Target, the 50S ribosomal protein L30e from a Thermoplasmatota archaeon: MVDVEKAFKNMVKNGTVIFGNRQTRLTIKDGKAKLVVFSKNCPFFDDVTDLAKKHDVSMYQAKVNSVELGSICGKMYAVSMFAVIDDGGVNINQLVNQR

Starting design, an 81-residue minibinder: MSEEELLKKLVKFLKDYFDKEDSGNYSKKDKKKFKKKLANLKKDVKSFFKENYGLDEYPGNFSDQFDDIDAQLRQIEKKLQ

Backbone model:
Amino acid sequence: MVDVEKAFKNMVKNGTVIFGNRQTRLTIKDGKAKLVVFSKNCPFFDDVTDLAKKHDVSMYQAKVNSVELGSICGKMYAVSMFAVIDDGGVNINQLVNQR
Amino acid sequence: MSEEELLKKLVKFLKDYFDKEDSGNYSKKDKKKFKKKLANLKKDVKSFFKENYGLDEYPGNFSDQFDDIDAQLRQIEKKLQ
Repeated sequence: MVDVEKAFKNMVKNGTVIFGNRQTRLTIKDGKAKLVVFSKNCPFFDDVTDLAKKHDVSMYQAKVNSVELGSICGKMYAVSMFAVIDDGGVNINQLVNQR
Repeated sequence: MSEEELLKKLVKFLKDYFDKEDSGNYSKKDKKKFKKKLANLKKDVKSFFKENYGLDEYPGNFSDQFDDIDAQLRQIEKKLQ
């Protein structure tokens, strides 16, 4: 089982991620997103999941709220979603399939 | 107040609310307290944008941080009604 918190930290540290609703949507549309991660309480969840499905982008809804997700990502603010452009060696397929 | 101070207050509110919601220990009295705190925060946001940008309210499409927090506050406000 993949340690979700460690995976997120590794994606941020070793990969390339983009935070926020506007930038995530752009990353999906540009075909650059490998994964979209949501907090459990993401207010944009339905709209962004519809967009991600249309563009065949993998999705993972974390079991933590946006304040906790921000902390995991090393941010001093709440993060309700982020897009992964470069996974930094994290196995995205395993993460998504283990839900 | 500064942008940083406002953002810290907003994040603190979100943390306190989510901690209480996740605990399952969420009374009618707690709901009233969060309603009052939210109303005060909305005034702080309104004052910030009036004083710094001459706007009567949060404009939207301002920054990813503020947009995200605004959406979360709106979601919480619906839950507190």

The site on the target combines a strand residue (Phe19), helical residues (Asn21, Arg22, Ser66, Val67) and loops (Gly20, Lys40 to Phe44, Asn65, Met76 to Ser80). The binder meets it with helix 1, helix 3 and the loop preceding helix 3. All structures and binding effects here come from prediction, not laboratory measurement. Each variant is compared with the template, the best design so far, and all substitutions are in the binder.

## Variant 1

Problem: What happens when K15Q in helix 1 and D64N in the loop remove two charges?

Solution: The pair is predicted to destabilize the complex. In the template, binder Lys15 rests against target Val67, while binder Asp64 hydrogen-bonds to target Gln23 and the Arg22 backbone. The variant cannot be placed reliably, and neither substitution can be singled out.

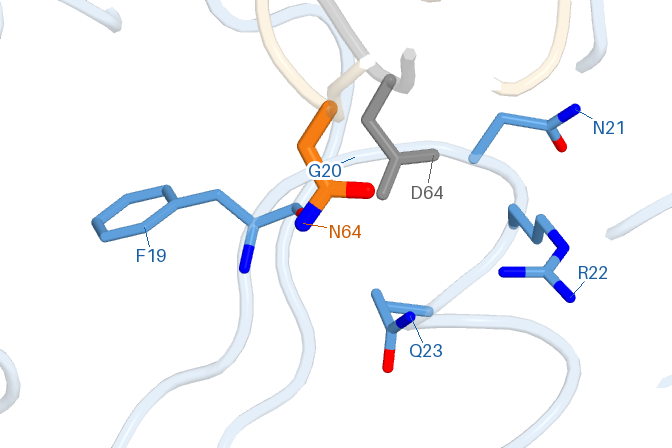
D64N near target Gly20, Arg22 and Gln23, with the old side chain gray, the new one orange and target residues blue. In every panel, a dashed line is a polar contact in that particular model; only those that persist from model to model count as bonds in the text.

## Variant 2

Problem: How does the binder fare with hydrophobic residues from D64F and, in helix 3, D67L?

Solution: It ranks far lower. Binder Asp67 only grazed target Phe44, but phenylalanine cannot reproduce the side-chain hydrogen bonds of binder Asp64. Losing two acids near target Arg22 may be costly, though no dependable model of the complex emerges.

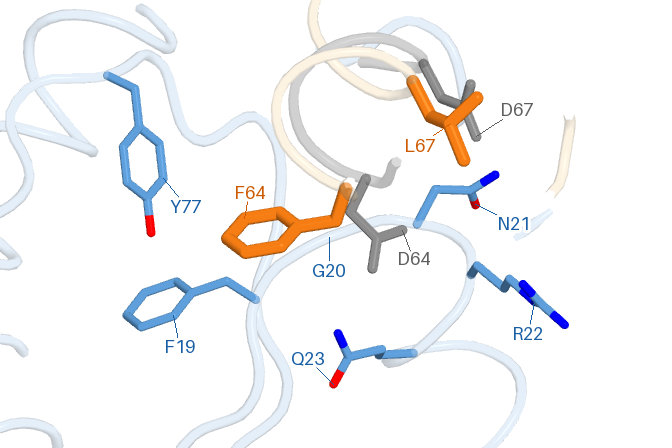
D64F and D67L, with target Phe19, Arg22 and Tyr77.

## Variant 3

Problem: What does adding a hydroxyl through F18Y do in helix 1?

Solution: The ranking is essentially unchanged. Binder Phe18 lies against target Asn41, Asn65 and Val67. Tyrosine keeps the asparagine contacts but leaves the valine, and the template stays.

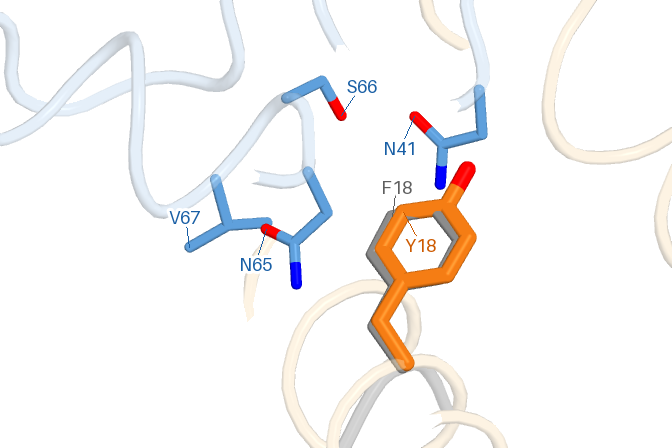
F18Y beside target Asn41, Asn65 and Val67.

## Variant 4

Problem: What follows from combining F18M with Q72I in helix 3?

Solution: The modelled interaction gets weaker, with no trustworthy binding position. Methionine removes the ring facing the target's asparagines, and isoleucine cannot make binder Gln72's hydrogen bond to target Ser66. Either loss could matter.

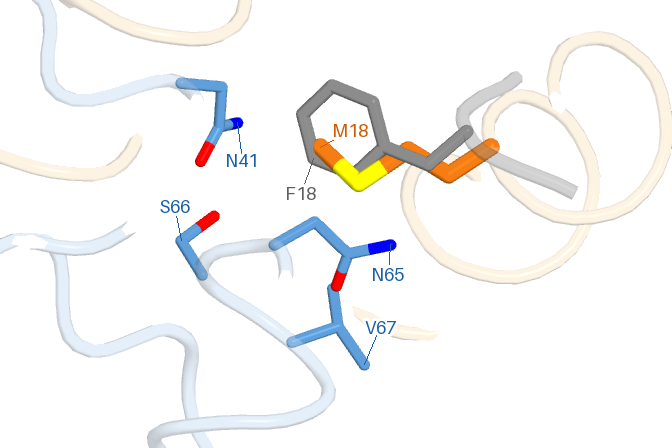
F18M near target Asn41, Asn65 and Val67.

## Variant 5

Problem: How does Q75R, farther along helix 3, affect the complex?

Solution: The predicted effect is negative. Binder Gln75 sits against target Pro43. A longer, positively charged side chain may fit poorly there, but the variant's placement is too uncertain to tell.

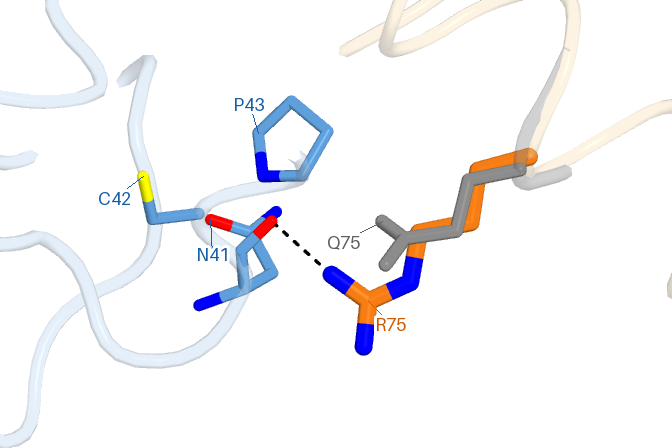
Q75R near target Asn41, Cys42 and Pro43.

## Variant 6

Problem: What does D64Y do by itself?

Solution: It ranks about level with the template, which is retained. Binder Tyr64 gives up the aspartate's bonds to target Arg22 and Gln23. It instead contacts target Phe19, Gly20 and Tyr77 and hydrogen-bonds to Tyr77, apparently an even trade.

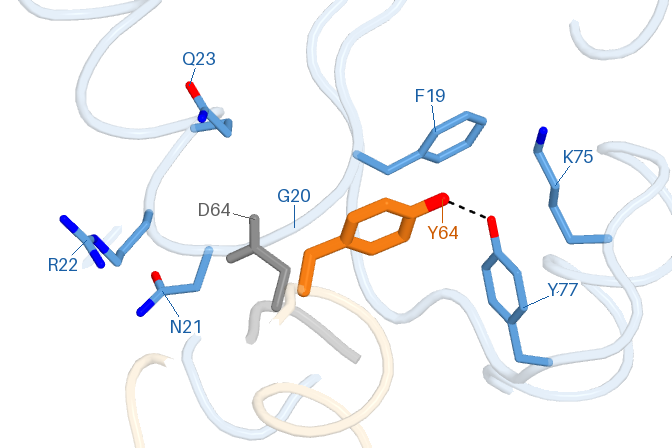
D64Y among target Phe19, Gly20, Arg22 and Tyr77.

## Variant 7

Problem: What if D64Y is paired with D22R in helix 1?

Solution: This variant ranks lower and has no reliable docked structure. Binder Asp22 formed a salt bridge with target Lys40, and arginine would put like charges together. Since D64Y alone was neutral, the charge reversal is the likely cause.

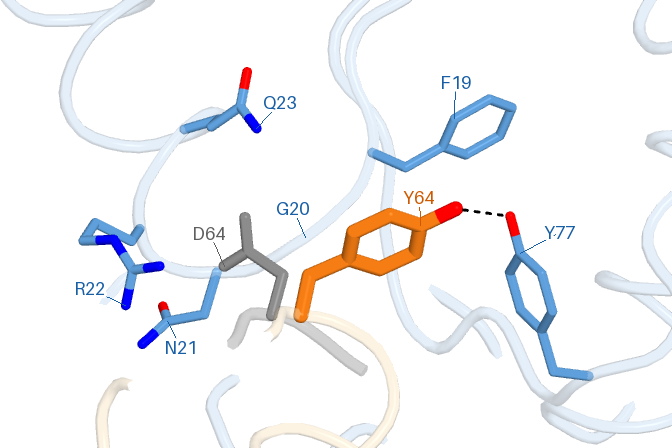
D64Y near target Phe19, Arg22 and Tyr77.

## Variant 8

Problem: What is the result of D64Y together with Q72E?

Solution: The pair is predicted to stabilize the complex, and it becomes the template. Binder Tyr64 leans on target Phe19, while binder Glu72 keeps glutamine's contact with target Pro43 and hydrogen bond to Ser66. Binder Asp68 switches its backbone partner from target Ser80 to Asn21. Given the neutral result for D64Y alone, glutamate seems to supply the gain, perhaps because a carboxylate accepts the serine's hydrogen bond more strongly.

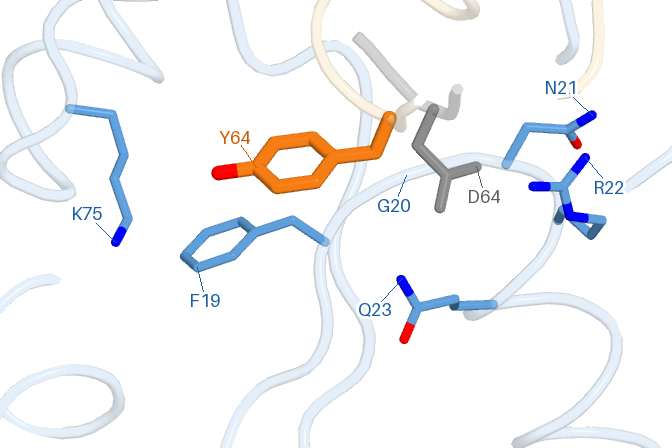
D64Y near target Phe19, Gly20 and Arg22.

## Variant 9

Problem: How does F18Y behave on this template?

Solution: Now the modelled interaction gets stronger, and Tyr18 is carried forward. The ring stays on target Asn65 and leaves Val67, while binder Asp68 gains contact with target Phe44. The hydroxyl shows no hydrogen bond to the target, so a small shift in seating may be responsible. A substitution's effect can depend on its background.

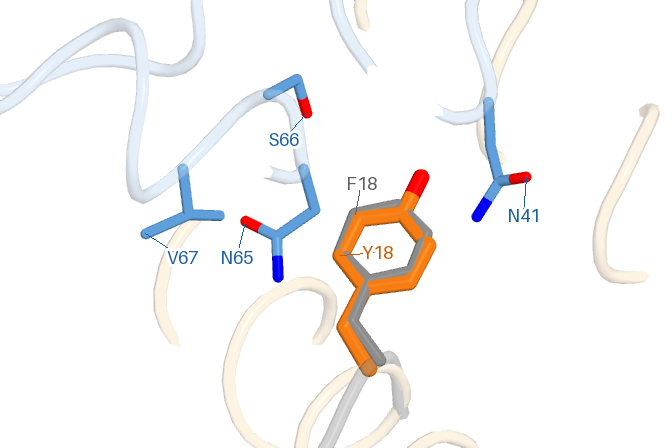
F18Y alongside target Asn65 and Val67.

## Variant 10

Problem: What does reversing a charge in helix 3 with K79E do?

Solution: The predicted effect is strongly negative. Neither lysine nor glutamate at binder position 79 keeps in contact with the target, and the only contact change is binder Tyr18 reaching target Val67. The contacts do not explain so large a drop.

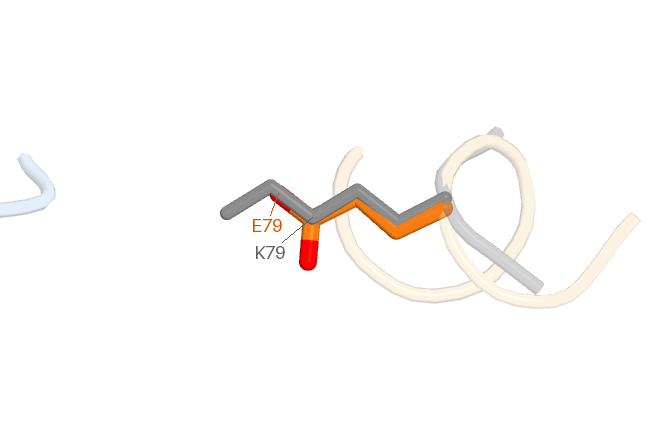
K79E, with no target residue close enough to be drawn.

## Variant 11

Problem: How does the hydrophobic substitution E72M compare?

Solution: It ranks lower. Binder Met72 touches target Pro43, Ser66 and Ala78 but loses the hydrogen bond to Ser66. Binder Asp68 leaves target Gly20 and Phe44, and binder Val11 leaves target Val67. New hydrogen bonds from binder Tyr18 and Asp22 to target Asn41 and Asn65, respectively, apparently do not compensate.

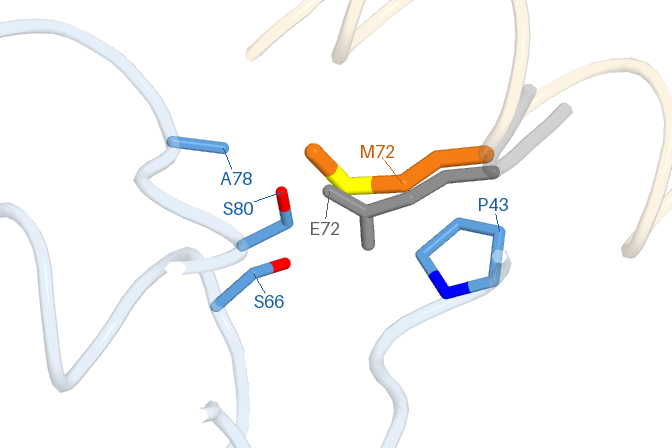
E72M beside target Pro43, Ser66 and Ala78.

## Variant 12

Problem: What happens when E72Q restores the starting residue?

Solution: The substitution is predicted to destabilize the complex, although glutamine keeps both the target Pro43 contact and the Ser66 hydrogen bond. Binder Asp68 returns to the backbone of target Ser80, abandoning Gly20, Asn21 and Phe44. This isolates the benefit of Glu72 and suggests its charge helps position Asp68.

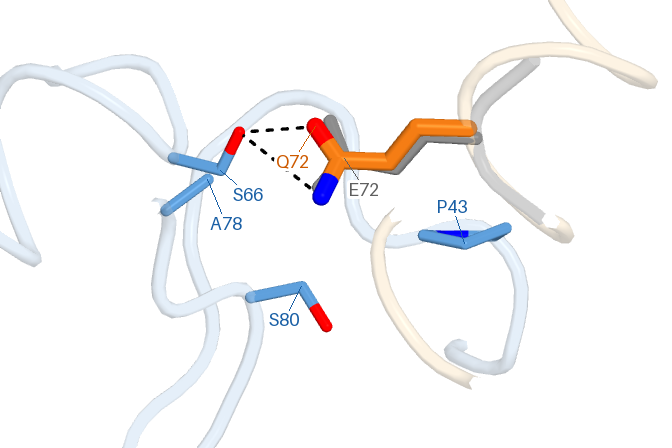
E72Q near target Pro43, Ser66 and Ser80.

## Variant 13

Problem: What does Q65P do at the start of helix 3?

Solution: The predicted effect is positive, and Pro65 joins the template. Like glutamine, it lies against target Tyr77. Binder Val11 loses target Val67 and binder Glu72 loses target Pro43, so added contacts are not the reason. Proline often suits a helix's first turn and may stiffen this one while facing the aromatic ring.

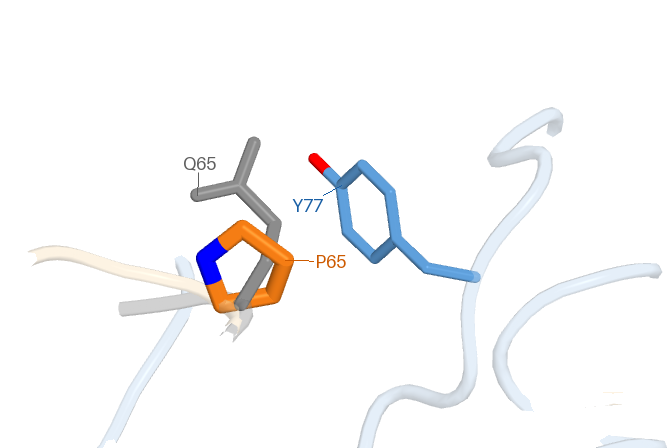
Q65P next to target Tyr77.

## Variant 14

Problem: Does S63N in the loop alter the ranking?

Solution: The ranking holds about steady, so serine stays. Neither side chain at binder position 63 engages the target consistently, and both are small and polar.

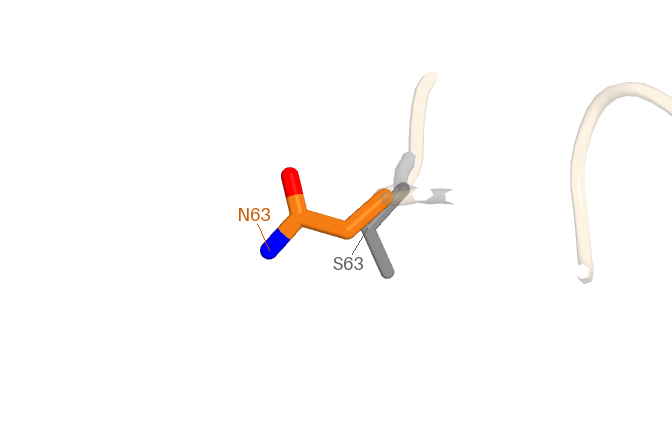
S63N, with no target residue near enough to be drawn.

## Variant 15

Problem: What comes of L7M in helix 1 with Y26F in a loop?

Solution: The variant ranks higher and becomes the template. Binder Leu7 rested on target Tyr77, whereas Met7 only brushes Met76 and Tyr77. Binder position 26 has no lasting target contact before or after. The contacts leave the gain unexplained, and neither substitution can be credited alone.

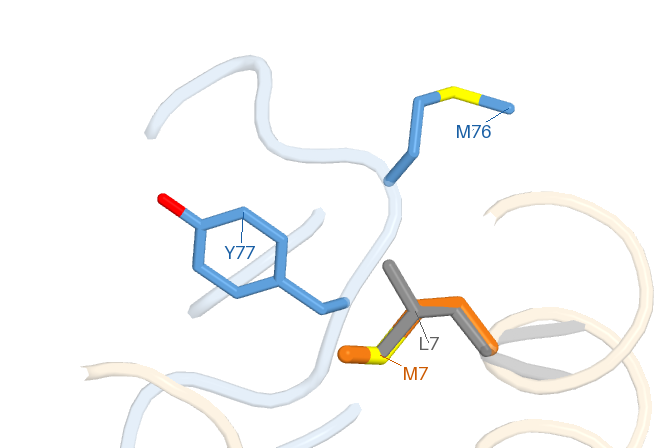
L7M near target Met76 and Tyr77.

## Variant 16

Problem: What do the loop substitutions F62Q and Y64D do together?

Solution: The modelled interaction gets weaker. Binder position 62 loses its faint contact with target Arg22. Binder Tyr64 had settled against target Phe19, Gly20 and Tyr77, whereas aspartate merely skims Phe19, Gly20, Arg22 and Gln23. Binder Asp67 loses its salt bridge to target Arg22, and binder Asp68 its packing against target Gly20 and Asn21. Binder Met7 and Val11 gain contacts, but the loop region seems to loosen, through either substitution or both.

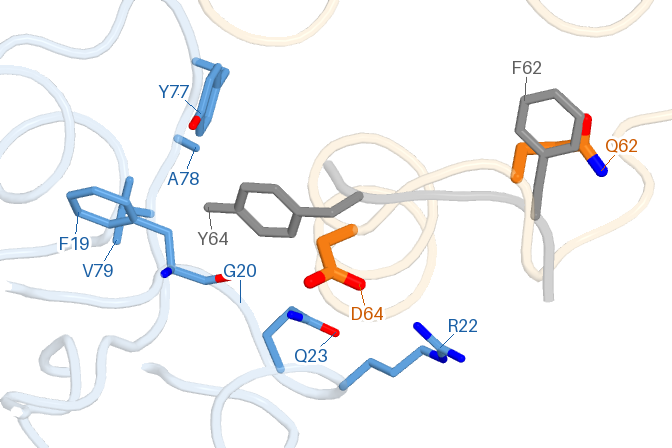
Y64D and F62Q near target Phe19, Gly20, Arg22 and Tyr77.

## What the target favors

The best design is variant 15, carrying L7M, F18Y, Y26F, D64Y, Q65P and Q72E. It ranks far higher than the start and has a confidently predicted interface.

Final sequence: MSEEELMKKLVKFLKDYYDKEDSGNFSKKDKKKFKKKLANLKKDVKSFFKENYGLDEYPGNFSYPFDDIDAELRQIEKKLQ

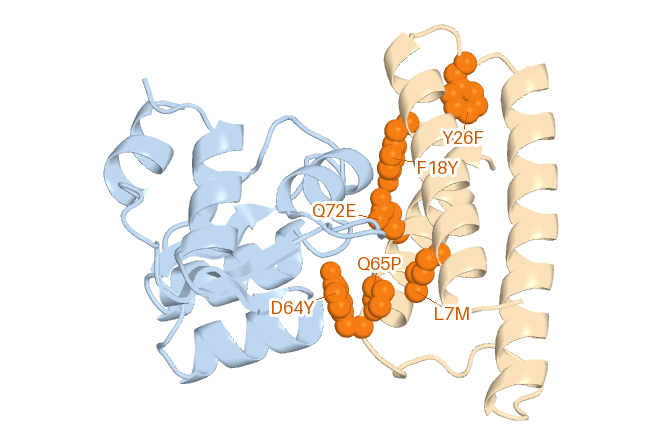
The final complex, with the target pale blue, the binder pale orange and side chains that differ from the start as orange spheres.

The predictions favor acidic binder residues facing the target's basic and polar groups: Asp22 at Lys40, Asp67 at Arg22, Asp68 at the Asn21 backbone and Glu72 at Ser66. The evidence is most direct at position 72, where glutamate outranks both glutamine and methionine. Binder Asn61 adds a hydrogen bond to target Arg22.

For packing, the models favor binder Pro65 on target Tyr77 and, in the later background, binder Tyr18 at the target's asparagines. Binder Tyr64 covers target Phe19, Gly20 and Tyr77, though it was neutral alone. Binder Val11, Lys15, Ala71 and Gln75 complete the interface against target Tyr77, Val67, Phe44 and Pro43.

The predictions argue against arginine at binder positions 22 and 75, against making positions 64 and 67 hydrophobic together, and against glutamate at position 79, even though it lies outside the contact surface.